Student: The target is a DUF1652 domain-containing protein from an unclassified Pseudomonas, possibly just one domain of it: MFLSALELRNIVESSFLPKRCQCTLSPDLSMTVKVYSDRETDHLDLMVTGINAKHLNGCREINDLIAGLRSEMQHREANRPLHPDRKAL

The starting binder is this nanobody: QVQLQESGGGLVQPGGSLRLSCTASESDVVILVAGWYRQISGKERELVARIDVVDDRTDYSDSVKGRFTITRDNTKNTVYLQMNSLKRGDTAVYYCNARLLTPSGVEDIWGQGTQVTVSS

How does it sit?

Tutor: All structures and binding effects here are computed, not measured. Numbering runs sequentially along each chain, without an antibody scheme. The binder covers a helix and neighboring strands. In CDR1, Val30 rests against target Val48 and Ile51, and Leu32 against target Val48 and Glu72. In CDR2, Asp52 forms a salt bridge with target Arg76. In CDR3, Arg99 pairs with target Glu72 and leans on His75, Leu101 meets target Ile51 and Gly68, and Val106 also covers that glycine.

Student: The first round is R99S, replacing the binder's partner for target Glu72 and His75. What happens?

Tutor: Computed binding goes down sharply, and no reliable placement emerges. Serine probably lacks both the reach and the charge to engage the glutamate.

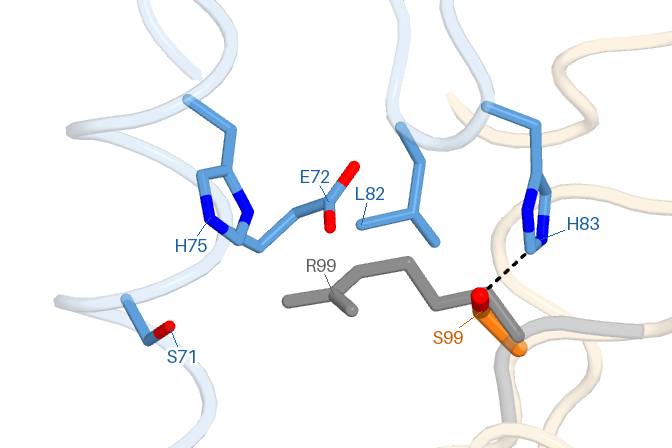
R99S near target Glu72 and His75, with the old side chain gray, the new one orange and target residues blue. In every panel, a dashed line is a polar contact in that particular model; the text goes by what most predictions agree on, which may be fewer bonds.

Student: And S104R? Binder Ser104, in CDR3, has no lasting contact with the target.

Tutor: It ranks better and becomes the best design so far. Arg104 makes no lasting contact either, so the contacts don't explain the gain.

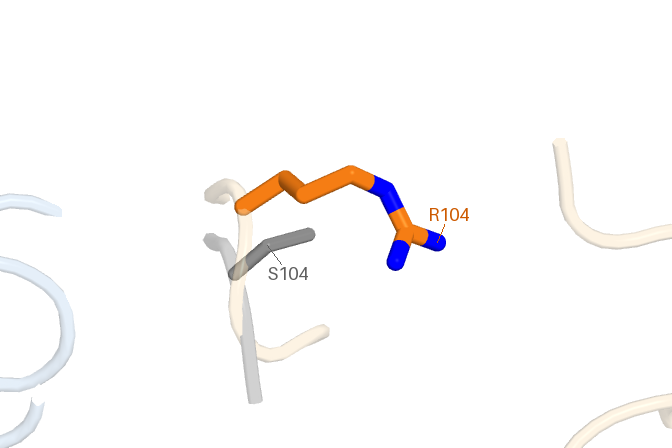
S104R, with no target residue near enough to draw.

Student: Next come L32F and D55G. Binder Leu32 touches target Val48 and Glu72, while binder Asp55 grazes target Met47.

Tutor: This is a much poorer predicted binder. Phe32 keeps leucine's partners and adds target Leu69, while Gly55 loses touch. The binder moves, bringing its Asp28 against target His55 and its Val54 against target Leu46 and Arg76. The ring may crowd the site, or glycine may loosen CDR2.

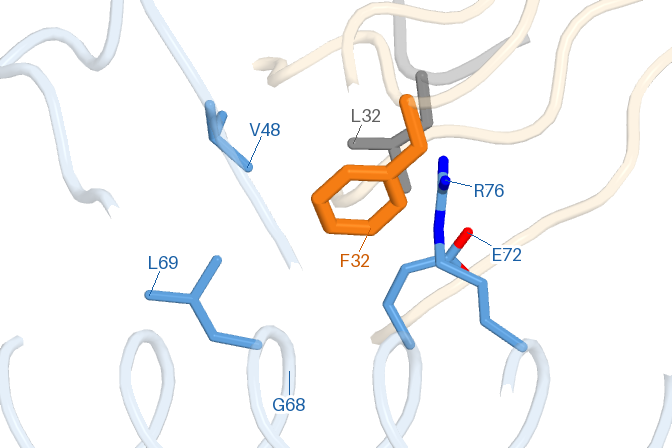
L32F among target Val48, Gly68, Leu69, Glu72 and Arg76.

Student: What about P103G, where the binder's proline just brushes target Asp64?

Tutor: It ranks worse. Glycine still brushes Asp64, and binder Val54 gains target Arg76, but binder Asp28 loses its hydrogen bonds to target Asn52 and His55. Proline's rigidity may help hold the loops in position.

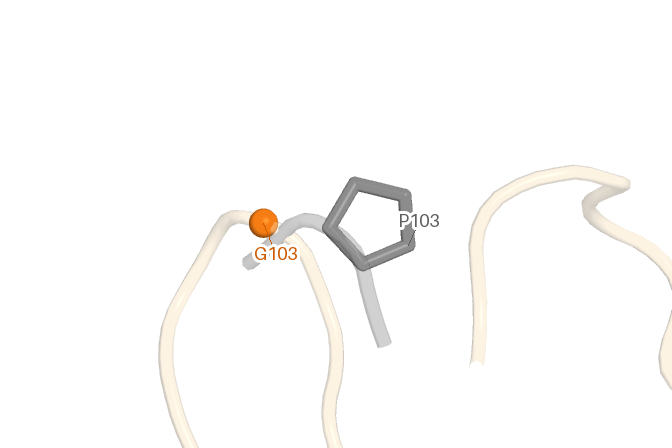
P103G, shown without target residues because none is close enough.

Student: Now V33D, D52Y and V106T together. Binder Val33 grazes target Arg76, Asp52 pairs with that arginine, and Val106 covers target Gly68.

Tutor: They are predicted to destabilize the complex severely, leaving no dependable arrangement. Losing the salt bridge is a plausible cause, though the other changes also put polar groups in place of hydrophobic ones.

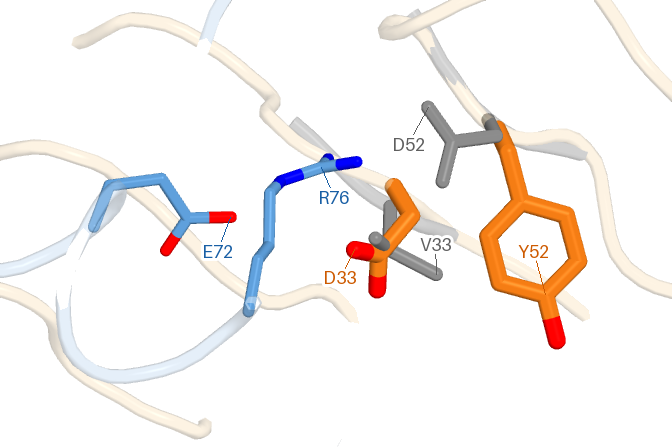
D52Y and V33D laid onto the earlier design's pose, beside target Glu72 and Arg76.

Student: How do D28N and P103K fare? Binder Asp28 hydrogen-bonds to target Asn52 and His55, and Pro103 lightly touches target Asp64.

Tutor: Computed binding goes down. Asn28 bonds to and rests against His55 but loses Asn52, while Lys103 only skims Asp64, forming no salt bridge. The lost bond or the lost proline could be responsible.

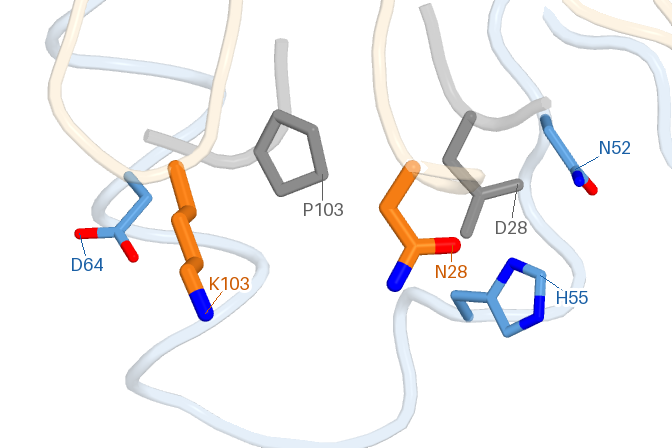
D28N and P103K with target Asn52, His55 and Asp64.

Student: Suppose L32F comes with V53F. Binder Leu32 meets target Val48 and Glu72, and Val53 skims target Met47, Thr49 and Arg76.

Tutor: The pair ranks worse. Phe32 keeps those partners and adds a backbone hydrogen bond to target Arg76, which binder Val54 now touches too. Phe53 finds no regular partner. The added bulk may fit awkwardly, but neither ring can be singled out.

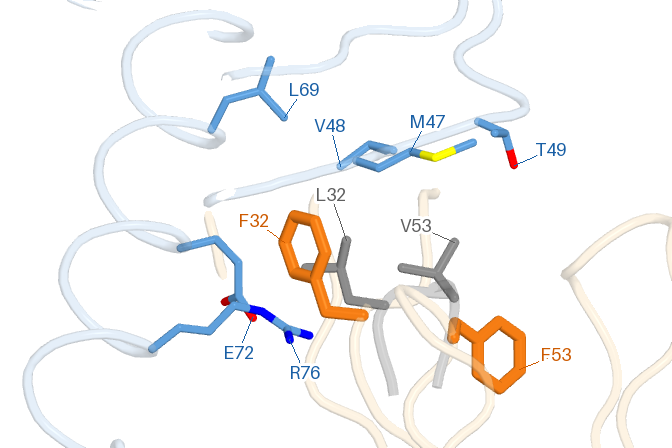
L32F and V53F near target Met47, Val48, Thr49, Leu69, Glu72 and Arg76.

Student: What of V33L with R50I? Binder Val33 grazes target Arg76, and binder Arg50 has no consistent contact.

Tutor: The ranking is about the same, so the S104R design remains the best so far. The binder repositions, and neither new residue holds a contact. Both positions seem peripheral here.

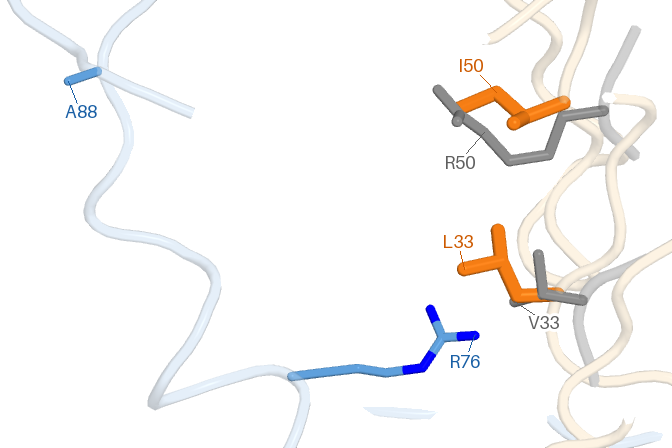
R50I and V33L with target Arg76 and Ala88.

Student: And L32V alone, shortening the binder side chain that meets target Val48 and Glu72?

Tutor: Computed binding drops steeply, with no trustworthy docking. Valine is hydrophobic too, but it branches nearer the backbone and probably cannot fill leucine's space.

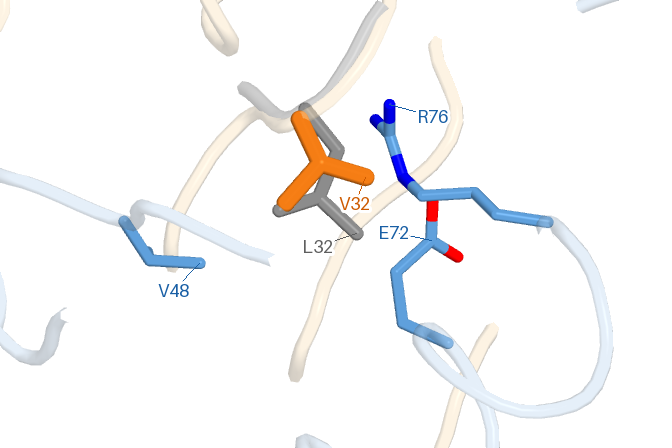
L32V beside target Val48, Glu72 and Arg76.

Student: This round combines L32F, V53F and V106A. Binder Leu32 touches target Val48 and Glu72, Val53 skims target Met47, Thr49 and Arg76, and Val106 covers target Gly68.

Tutor: It ranks about level with the best design so far and isn't kept. The phenylalanines behave as they did together before, and Ala106 only grazes Gly68. The binder shifts, its Val54 reaching target Arg76 and its Asp28 losing the bond to target His55. Since the same pair ranks worse without V106A, the smaller residue may leave room to accommodate the rings.

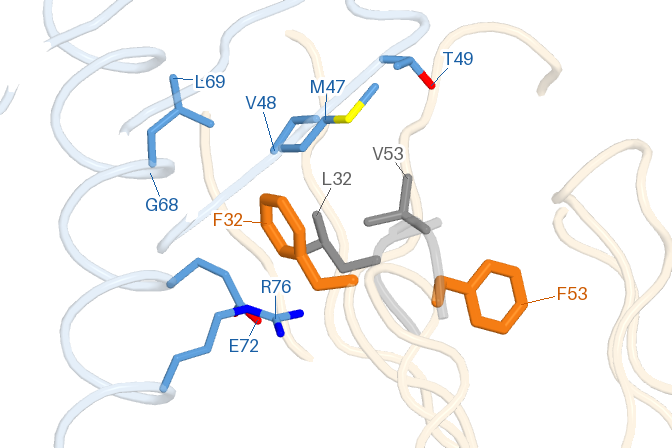
L32F and V53F with target Met47, Val48, Thr49, Gly68, Leu69, Glu72 and Arg76.

Student: What does R99Y do? Binder Arg99 still pairs with target Glu72 and lies against His75.

Tutor: It makes a far poorer predicted binder, without a credible placement. With both small serine and large tyrosine faring badly, the likely need is a long, positively charged side chain.

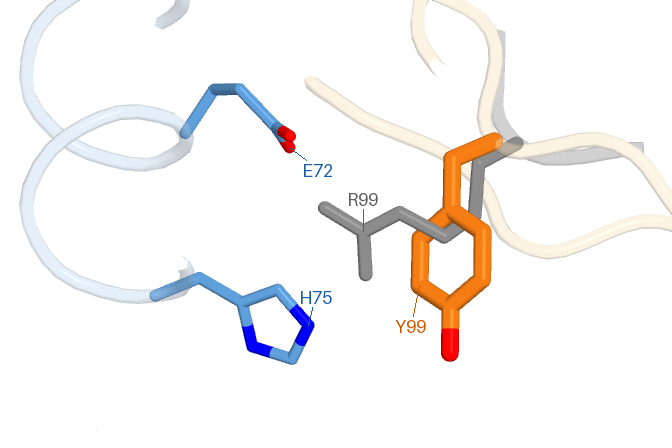
R99Y facing target Glu72 and His75.

Student: And D52Q, at the binder's salt bridge to target Arg76?

Tutor: It ranks far worse, and the binding arrangement becomes uncertain. Glutamine is polar but neutral and longer, so aspartate's charge and fit probably matter. That agrees with the round containing D52Y.

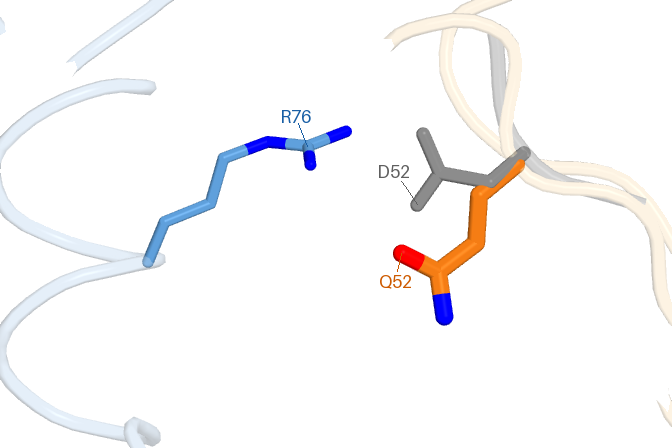
D52Q laid onto the earlier design's pose, next to target Arg76.

Student: Next are V53I and V54Q. Both binder valines brush target Met47 and Arg76, and Val53 also brushes target Thr49.

Tutor: They are predicted to stabilize the complex greatly, and this becomes the best design so far, with Arg104 retained. Ile53 settles against target Val48, and Gln54 hydrogen-bonds to the backbone of target Met47. An exposed strand backbone plausibly suits an amide, which can bond where valine's side chain cannot, though the changes share the credit.

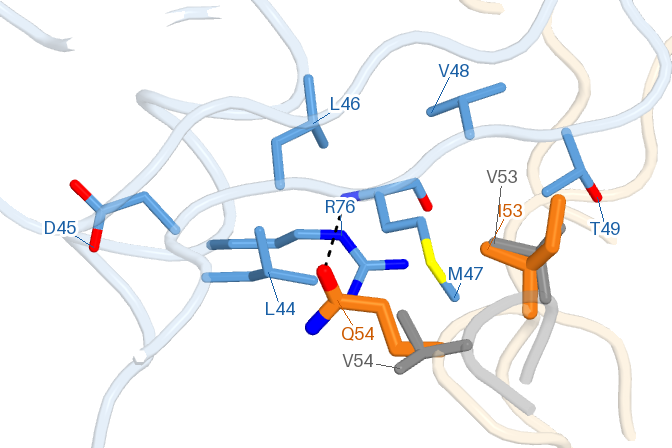
V54Q and V53I along target Leu44 to Thr49, with Arg76.

Student: From there, what about I53F, Q54L and V106A? They replace the binder's contacts with target Val48, the Met47 backbone and Gly68, respectively.

Tutor: Computed binding falls a long way, and no convincing complex forms. Leucine cannot make glutamine's side-chain hydrogen bond, and phenylalanine may be too bulky, but the effects can't be separated.

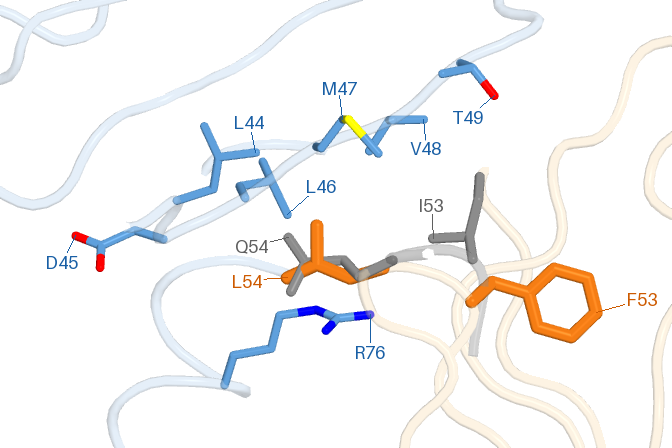
Q54L and I53F beside target Leu44 to Thr49 and Arg76.

Student: Consider L32K, D55K and V106Y. Binder Leu32 meets target Val48 and Glu72, Asp55 grazes target Met47, and Val106 covers target Gly68.

Tutor: The variant ranks far worse and has no reliable orientation. The lysines bring positive charge near target Arg76, one at a hydrophobic contact, and tyrosine may crowd the helix. Any of these could contribute.

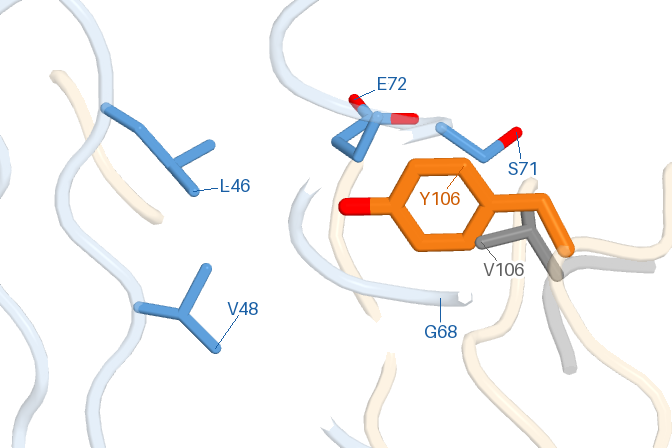
V106Y laid onto the earlier design's pose, with target Leu46, Val48, Gly68, Ser71 and Glu72.

Student: And I53P, D55E and G105S? Binder Ile53 rests against target Val48, Asp55 grazes target Met47, and Gly105 has no lasting contact.

Tutor: The result is a better predicted binder, and all these changes are kept. Glu55 forms a salt bridge with target Arg76, while Pro53 and Ser105 hold no contacts. That arginine also gains a backbone hydrogen bond with binder Leu32 and contact with binder Gln54. Glutamate's extra reach is a plausible reason, perhaps helped by proline shaping the loop, but no change is isolated.

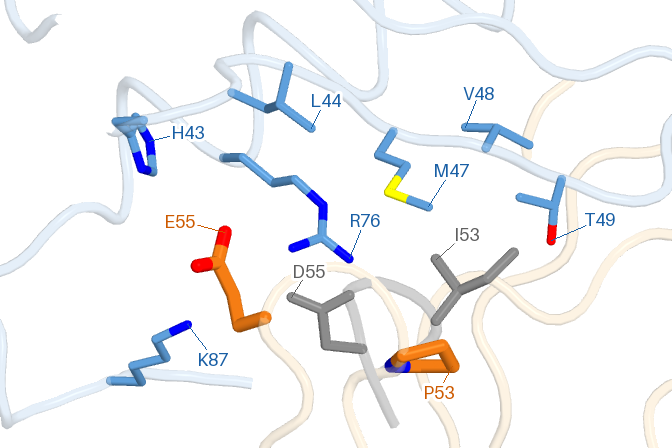
I53P and D55E with target His43, Leu44, Met47, Val48, Thr49, Arg76 and Lys87.

Student: Which design is best overall?

Tutor: That one, which ranks far better than the start and has a confidently predicted interface. It carries V53P, V54Q, D55E, S104R and G105S: QVQLQESGGGLVQPGGSLRLSCTASESDVVILVAGWYRQISGKERELVARIDPQEDRTDYSDSVKGRFTITRDNTKNTVYLQMNSLKRGDTAVYYCNARLLTPRSVEDIWGQGTQVTVSS

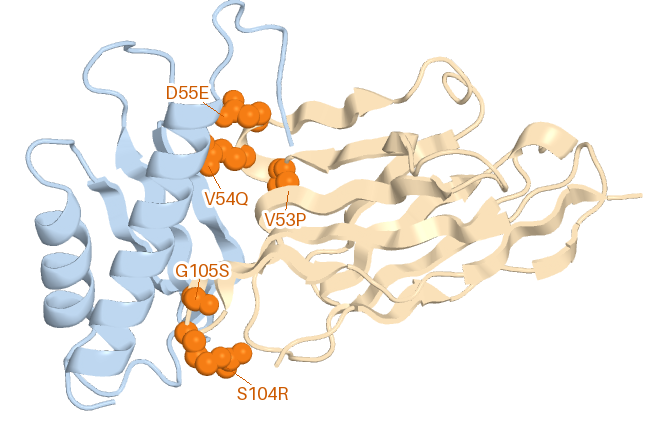
The final complex, with the target pale blue, the binder pale orange and side chains differing from the start as orange spheres.

Student: So what does this target want from a binder?

Tutor: The predictions favor complementary charges along its helix: binder Arg99 for target Glu72, and binder Asp52, joined by Glu55, for target Arg76. They favor aliphatic side chains over target Val48, Ile51 and Gly68, notably binder Leu32, alongside Val30 and Leu101, which are never varied, and Val106, which can shrink in one setting. Polar groups suit the edges: binder Gln54 bonds to the backbone of target Asp45 and Met47 and to Arg76, and binder Asp28 bonds to target Asn52.

They argue against neutralizing binder positions 52 or 99, shortening Leu32 or replacing Pro103. Aromatic substitutions also call for caution, since no variant carrying one ranks better, even when it adds contacts.